The target is a SMODS-associated and fused to various effectors domain-containing protein from Pseudomonadaceae, or possibly one domain of it.

Target sequence: MKTEPVINLTKFKVTPELASFGVHDLSNWKEFQEIRSLLYYPDPPNREQIAQRVERLTAIALREAKKTGSTQVLVSCPPWMLSPLCKELLYLNMQPVVTFTKSNNDKGVTVISLVNAA

The binder is a nanobody, which starts as: QVQLVESGGALVQPGGSLRLSCAASGFTVRNYVMSWYRQAPGKEREWVAAIAGRRNTTSYEDSVKGRFTISRDDARNTVYLQMNSLKPEDTAVYYCARSDVIGNRFYDYWGQGTQVTVSS

The two are predicted to dock like this:
């Protein structure tokens, strides 16, 4: 089954489960490693720090989108980033998505679908 | 009527610099993702750089990072590509493009191109 490609803009490598929904890892290894630091806040963020990191995450997503044609972007970030990240992506005609999961008491967590984050 | 006119292509020696311009009319460049592409003889057109958003968010193909700079002058409705440390493999026709979205995919509208030749 062919699915629409989805750019992985999260700190985690794509699992076979996520790949079945069309999610693919970034083509640039260094940018994938950069995402980990862009999503990490050991201290309370200020507005400028959030804006700068959102701008960089968006640039990474755009570069990958221009290589693959995809406009869908899987996001997973701290709550204070979610709104500004989604707004910037939408402004650039990219659609942010997140996983919807269900707990299975005996087997952990299953991804059911991708849903629009904004 | 939407129009993109590229200019500034030239013959230069390796290590040289050029600045390409893309004059746009019929739309406001600030409101779109604007890109540069290039196509070398016998090769597929490849994306080079993009600029978008009010913060001038930029992105570059790996082979040009650190050498090329995309910029935008909103008052002149013009996009630029500053190319430094040019190499023979940069030889190509360079196209300015406006990105549209059709069916969850980027789809580009581009101009006629400008020839850049890097040779000793």
């Amino acid at each position: 089954m062919k699915t629409e490609p989805v750019i992985n803009l999260t700190k985690f490598k794509v699992t076979p489960e996520l790949a079945s929904f069309g999610v693919h890892d970034l083509s640039n290894w260094k940018e994938f490693q950069e995402i980990r630091s862009l999503l990490y806040y050991p201290d309370p963020p200020n507005r400028e720090q959030i804006a700068q990191r959102v701008e960089r995450l968006t640039a990474i997503a755009l570069r990958e989108a221009k290589k693959t044609g995809s406009t869908q972007v899987l996001v997973s970030c701290p709550p204070w980033m979610l709104s500004p990240l989604c707004k910037e992506l939408l402004y650039l005609n990219m659609q942010p998505v997140v996983t919807f999961t269900k707990s299975n008491n005996d087997k952990g967590v299953t991804v059911i679908s991708l849903v629009n984050a904004a | 009527q939407v129009q993109l006119v590229e200019s500034g292509g030239a013959l230069v020696q390796p290590g040289g610099s050029l600045r390409l311009s893309c004059a746009a009319s019929g739309f406001t460049v600030r409101n779109y993702v604007m890109s540069w592409y290039r196509q070398a003889p016998g090769k597929e057109r490849e994306w080079v750089a993009a600029i978008a958003g009010r913060r001038n968010t930029t992105s570059y193909e790996d082979s040009v990072k650190g050498r090329f700079t995309i910029s935008r002058d909103d008052a002149r409705n013009t996009v630029y590509l500053q190319m430094n440390s040019l190499k023979p493999e940069d030889t190509a026709v360079y196209y300015c493009a406006r990105s549209d979205v059709i069916g969850n995919r980027f789809y580009d509208y581009w101009g006629q191109g400008t020839q850049v030749t890097v040779s000793s």

Numbering is sequential along each chain, without an antibody scheme. The site on the target includes a helical stretch carrying A59, L62, R63 and K66, a loop through G69 and T71, and another helical stretch carrying E88, Y91 and L92, followed by N93 and M94. All structures and binding outcomes here are predicted, not measured.

Each step makes one or more replacements in the working design, the best binder so far, and is judged against it.

Introduced into the starting binder, T58A+S99T lowers the predicted affinity. Binder S99 in CDR3 hydrogen bonds to target K66, while binder T58 in CDR2 only grazes target A59. Threonine keeps the hydroxyl but adds a methyl that may crowd that bond. The variant cannot be placed reliably, however, and neither replacement can be singled out.

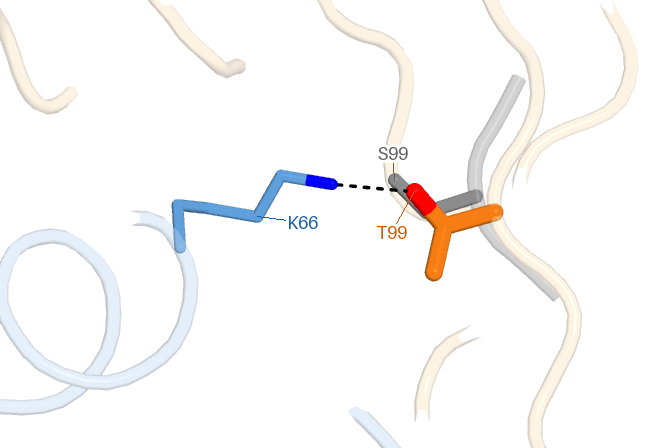
S99T beside target K66, with the old side chain gray, the new one orange and target residues blue. In every panel, a dashed line is a polar contact in that particular model; the description keeps to bonds found in a majority of the models.

In the case of T57K+F106S, predicted binding suffers greatly. Binder T57 hardly meets target E88, but the F106 ring in CDR3 rests against target A65, T71 and M94, and its backbone bonds to that of target G69. No dependable complex emerges, plausibly because serine cannot cover the ring's surface, though the lysine may contribute.

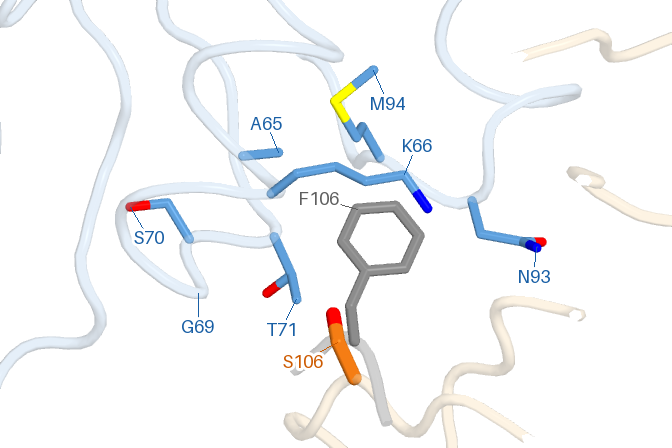
F106S among target A65, G69, T71 and M94.

With S35R+F106W, the binder is expected to bind far less tightly. Binder S35 in CDR1 lies just within reach of target K66, so arginine could bring two positive charges together. Tryptophan stays aromatic but may be too large for the phenylalanine's place. With no trustworthy pose, both explanations are inferences.

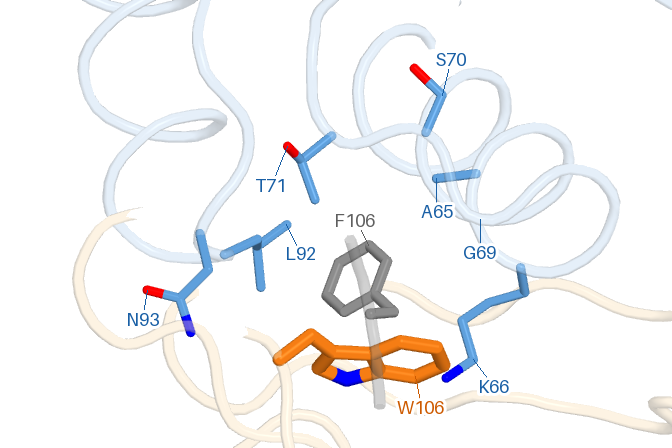
F106W overlaid on the earlier pose, near target A65, K66 and T71.

Within the binding loops, N56H+S99D+F106N strongly disfavors predicted binding. Binder N56 has no lasting contact, whereas the other replacements alter the partner of target K66 and exchange the ring for a small polar amide. Aspartate could in principle pair with the lysine, but the model finds no convincing arrangement.

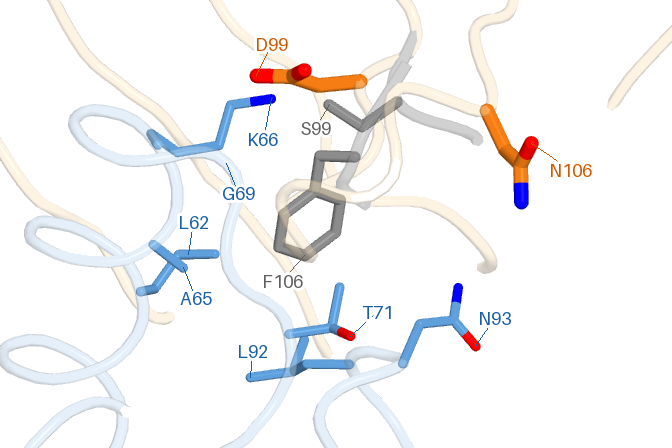
F106N and S99D overlaid on the earlier pose, near target K66, G69 and T71.

The calculations indicate that R55Y+S59W+S99E strongly disfavors complex formation. Binder R55 has no steady partner, but S59 sits against target A59 and hydrogen bonds to its backbone. Tryptophan may not fit so near the helix, and glutamate may be too long to preserve the bond to target K66. The new contacts are unresolved.

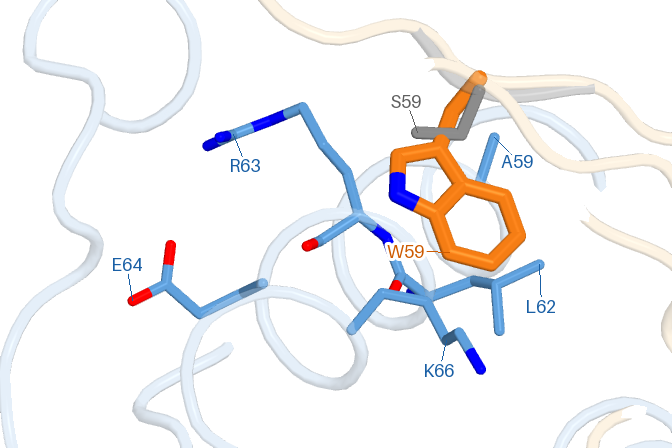
S59W overlaid on the earlier pose, near target A59, L62 and R63.

If R30M+V33Q+G53V is engineered into the binder, the target is predicted to find it a much looser partner. Binder R30 makes no regular contact, V33 leans on target L92, and G53 skims target Y91 and L92. Glutamine may spoil a nonpolar contact, and valine may strain the loop where glycine fits, but there is no reliable pose to check.

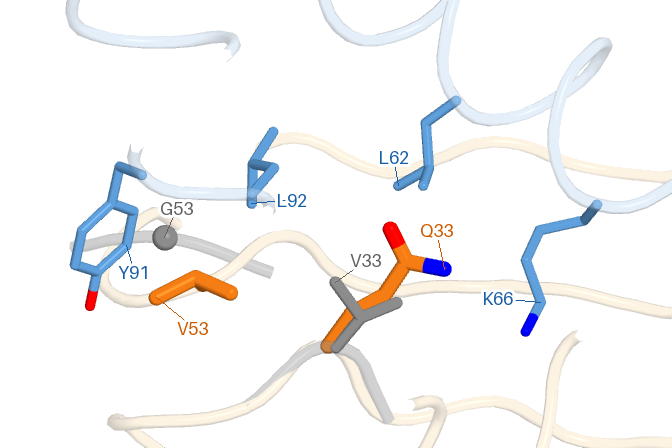
V33Q and G53V overlaid on the earlier pose, near target Y91 and L92.

Introduced alone, S35Y improves the predicted affinity. Where serine scarcely reaches target K66, tyrosine lies against both L62 and K66, probably filling space beside their aliphatic chains. Elsewhere, binder N104 gains a hydrogen bond to target Q72, and binder K65 is no longer near the like charge of target R56, although binder S59 loses its hydrogen bond. S35Y enters the working design.

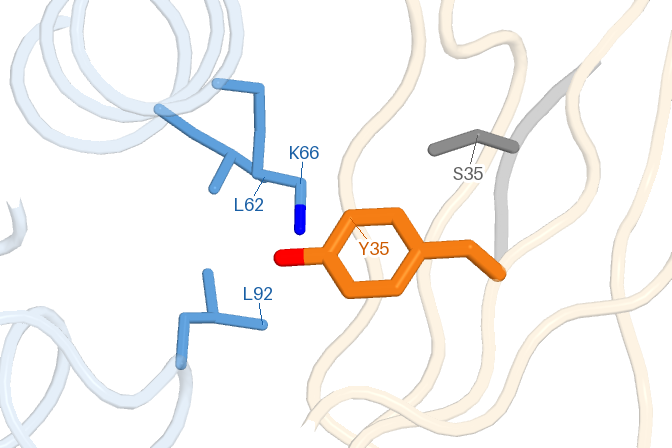
S35Y with target L62, K66 and L92.

As for T57Y, predicted binding improves. In the working design, binder T57 now hydrogen bonds to target E88 and touches L92. Tyrosine keeps that bond and spreads its ring across target E88, Y91 and L92. Added packing with the polar contact preserved is the likely benefit, and T57Y is carried forward with S35Y.

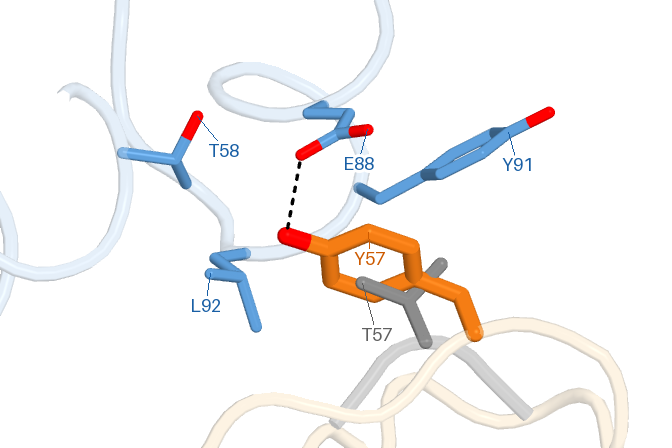
T57Y with target E88, Y91 and L92.

With V33W+F106W+D108Q, the binder is expected to hold the target far more weakly. Binder D108 forms a salt bridge with target K66, which neutral glutamine cannot reproduce. The tryptophans also add bulk where binder V33 and F106 already meet the target. Any of these could explain why no clear pose results.

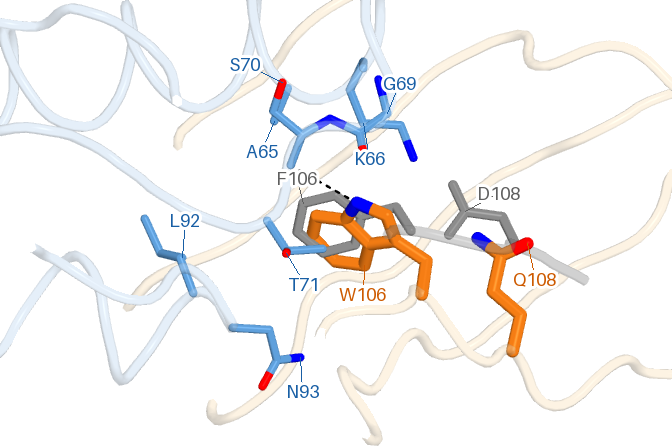
F106W and D108Q with target A65, K66, G69 and T71.

V101P within CDR3 has an essentially neutral influence on predicted binding. Valine contacts target T71 and N93, while proline keeps only N93, and binder F106 loses touch with target A65. These losses appear cheap, or are perhaps offset by a stiffer loop. The working design keeps valine.

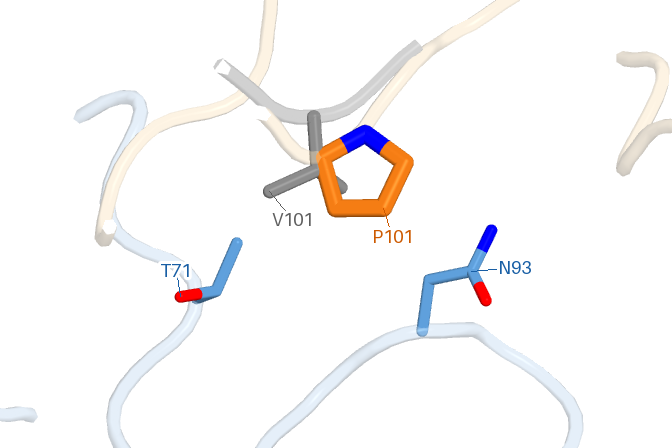
V101P with target T71 and N93.

By calculation, Y57V greatly disfavors complex formation. Valine still touches target L92 but gives up the hydrogen bond to E88 and the packing against E88 and Y91. A short, nonpolar side chain seems to lack both the reach and the hydroxyl that this patch rewards.

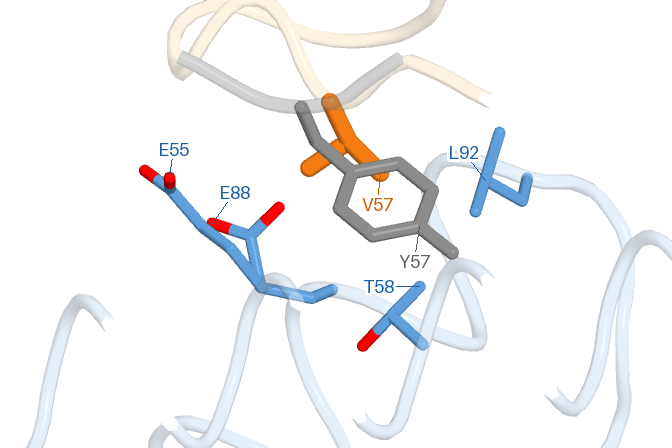
Y57V near target E88 and L92, with the old binder overlaid on the new pose.

If A50Y+V101L+F106H is built in, the binder becomes a much looser partner in the prediction. Binder A50 just brushes target L62 and L92, and tyrosine may overfill that gap. Leucine alters the shape facing target T71 and N93, and histidine is a smaller, more polar ring than phenylalanine. Without a settled pose, the causes remain entangled.

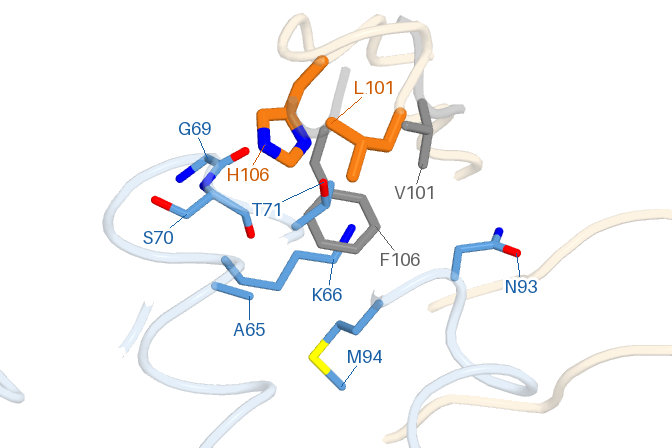
F106H and V101L overlaid on the earlier pose, near target T71, N93 and M94.

Introduced into the working design, Y35S compromises the predicted affinity. The packing against target L62 and K66 shrinks to a glancing contact with K66. This reversal supports the idea that the ring fills useful space in this arrangement, so tyrosine stays.

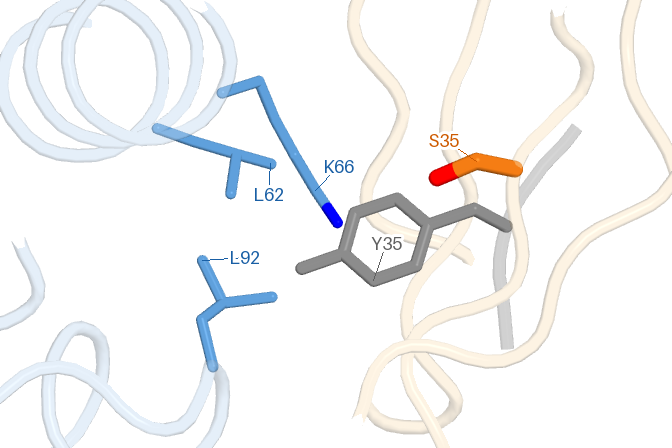
Y35S with target L62, K66 and L92.

In the case of Y57W, predicted binding suffers. Tryptophan covers the same target residues, E88, Y91 and L92, but makes no hydrogen bond to E88. The loss is smaller than with valine, suggesting that ring and hydroxyl both contribute. Tyrosine is retained.

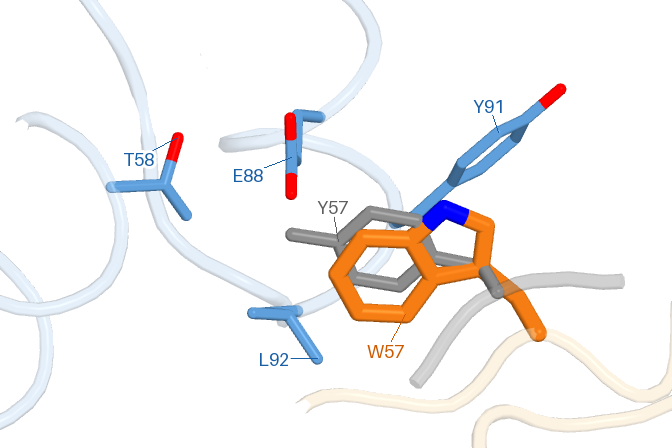
Y57W with target E88, Y91 and L92.

With Y57F+R105P+F106M, the binder is expected to bind much less tightly. Phenylalanine lacks the hydroxyl that bonds to target E88, proline removes the arginine that bonds to the backbone of target T68, and methionine replaces a flat ring with a flexible chain. No credible complex is found, and the blame cannot be divided.

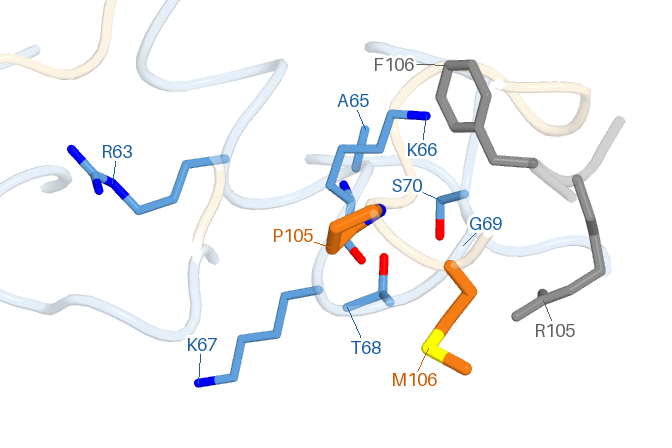
F106M and R105P overlaid on the earlier pose, near target A65, T68 and G69.

Within CDR2 and CDR3, R54P+V101P favors predicted binding. Binder R54 gives up a hydrogen bond to target Y91, its proline finds no steady partner, and binder P101 again touches only target N93. The contacts do not explain the gain. Since V101P alone is about neutral, R54P seems to matter, by itself or in combination, perhaps through loop shape. Both prolines join the working design.

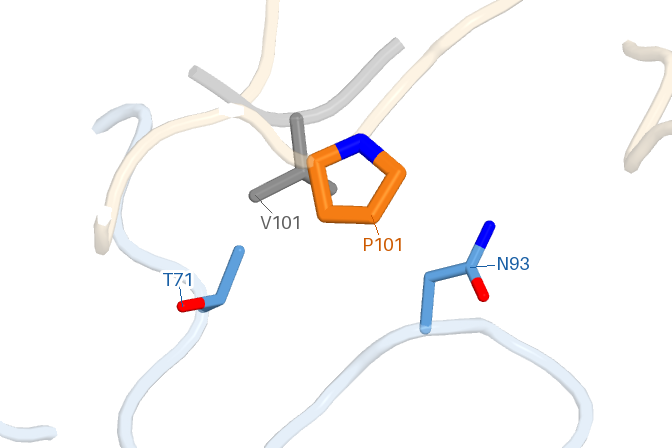
V101P beside target T71 and N93.

The calculations indicate that Y35S+Y57T+T58A favors complex formation. Binder S35 now hydrogen bonds to target K66. Binder T57 meets target A59 instead of the patch around E88, and binder A58 lightly touches target A59 and L62. Binder V33 moves from target L92 to L62, where binder A50 joins it, and the backbone of binder N31 bonds to target N93.

Earlier, removing either tyrosine alone hurts, so the binder seems to have settled into a different fit that suits small residues. No single replacement can take the credit, and all three are kept.

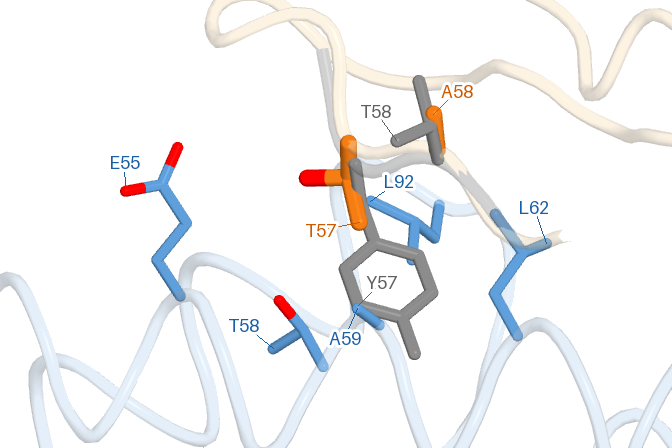
Y57T and T58A near target A59, L62 and L92, with the old binder overlaid on the new pose.

If T57Y is engineered into this design, the target is predicted to find it a far looser partner. Threonine now sits against target A59, where a ring may have no room, and the variant cannot be placed with confidence. The same replacement helps in an earlier background, so its value evidently depends on the surrounding sequence and fit. Threonine stays.

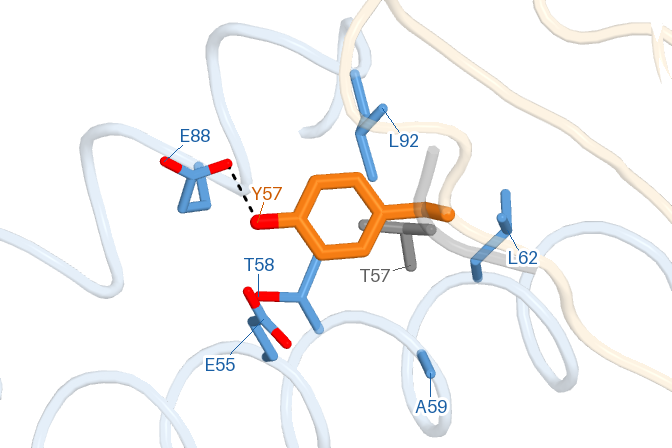
T57Y with target A59, L62, E88 and L92.

The best design overall differs from the start by R54P+T58A+V101P. It has a confidently modelled interface and is predicted to bind far better than the starting nanobody.

Final sequence: QVQLVESGGALVQPGGSLRLSCAASGFTVRNYVMSWYRQAPGKEREWVAAIAGPRNTASYEDSVKGRFTISRDDARNTVYLQMNSLKPEDTAVYYCARSDPIGNRFYDYWGQGTQVTVSS

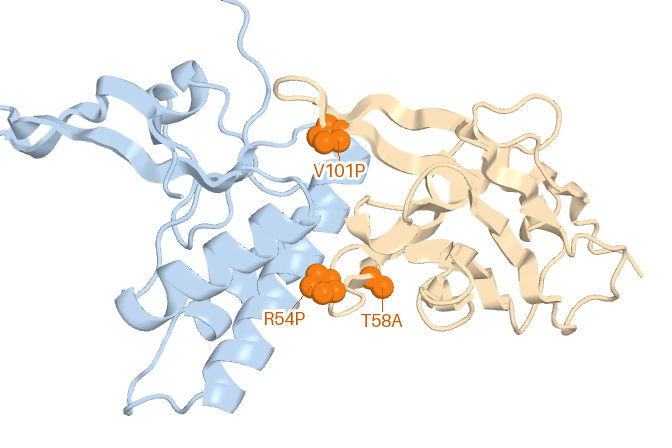
The whole final complex, with the target pale blue, the binder pale orange and side chains that differ from the start as orange spheres.

The predictions favor a CDR3 that lies along the target loop. Binder F106 covers target A65, G69 to T71, N93 and M94, binder N104 pairs its backbone with target T71, and binder R105 bonds to target T68 and E4. Target K66 is best surrounded by polar partners: hydrogen bonds from binder S35, Y37 and S99, and a negative charge at D108. Every variant that alters binder F106 or S99 fares worse, though always with other replacements present.

Along the helices, the predictions favor compact nonpolar side chains at binder 33 and 50 against target L62, small hydroxyl-bearing ones at 57 and 59 against target A59, and binder W47 across target R63 and K66. Salt bridges join binder R55 to target E88 and binder D62 to target R63, while the prolines at binder 54 and 101 end up against target Y91 and N93.

The calculations argue against replacing the phenylalanine, disturbing the partners of target K66, or adding bulk where the helices are already close. Tyrosines at binder 35 and 57 suit one arrangement of the complex, but the best predicted fit has serine and threonine there.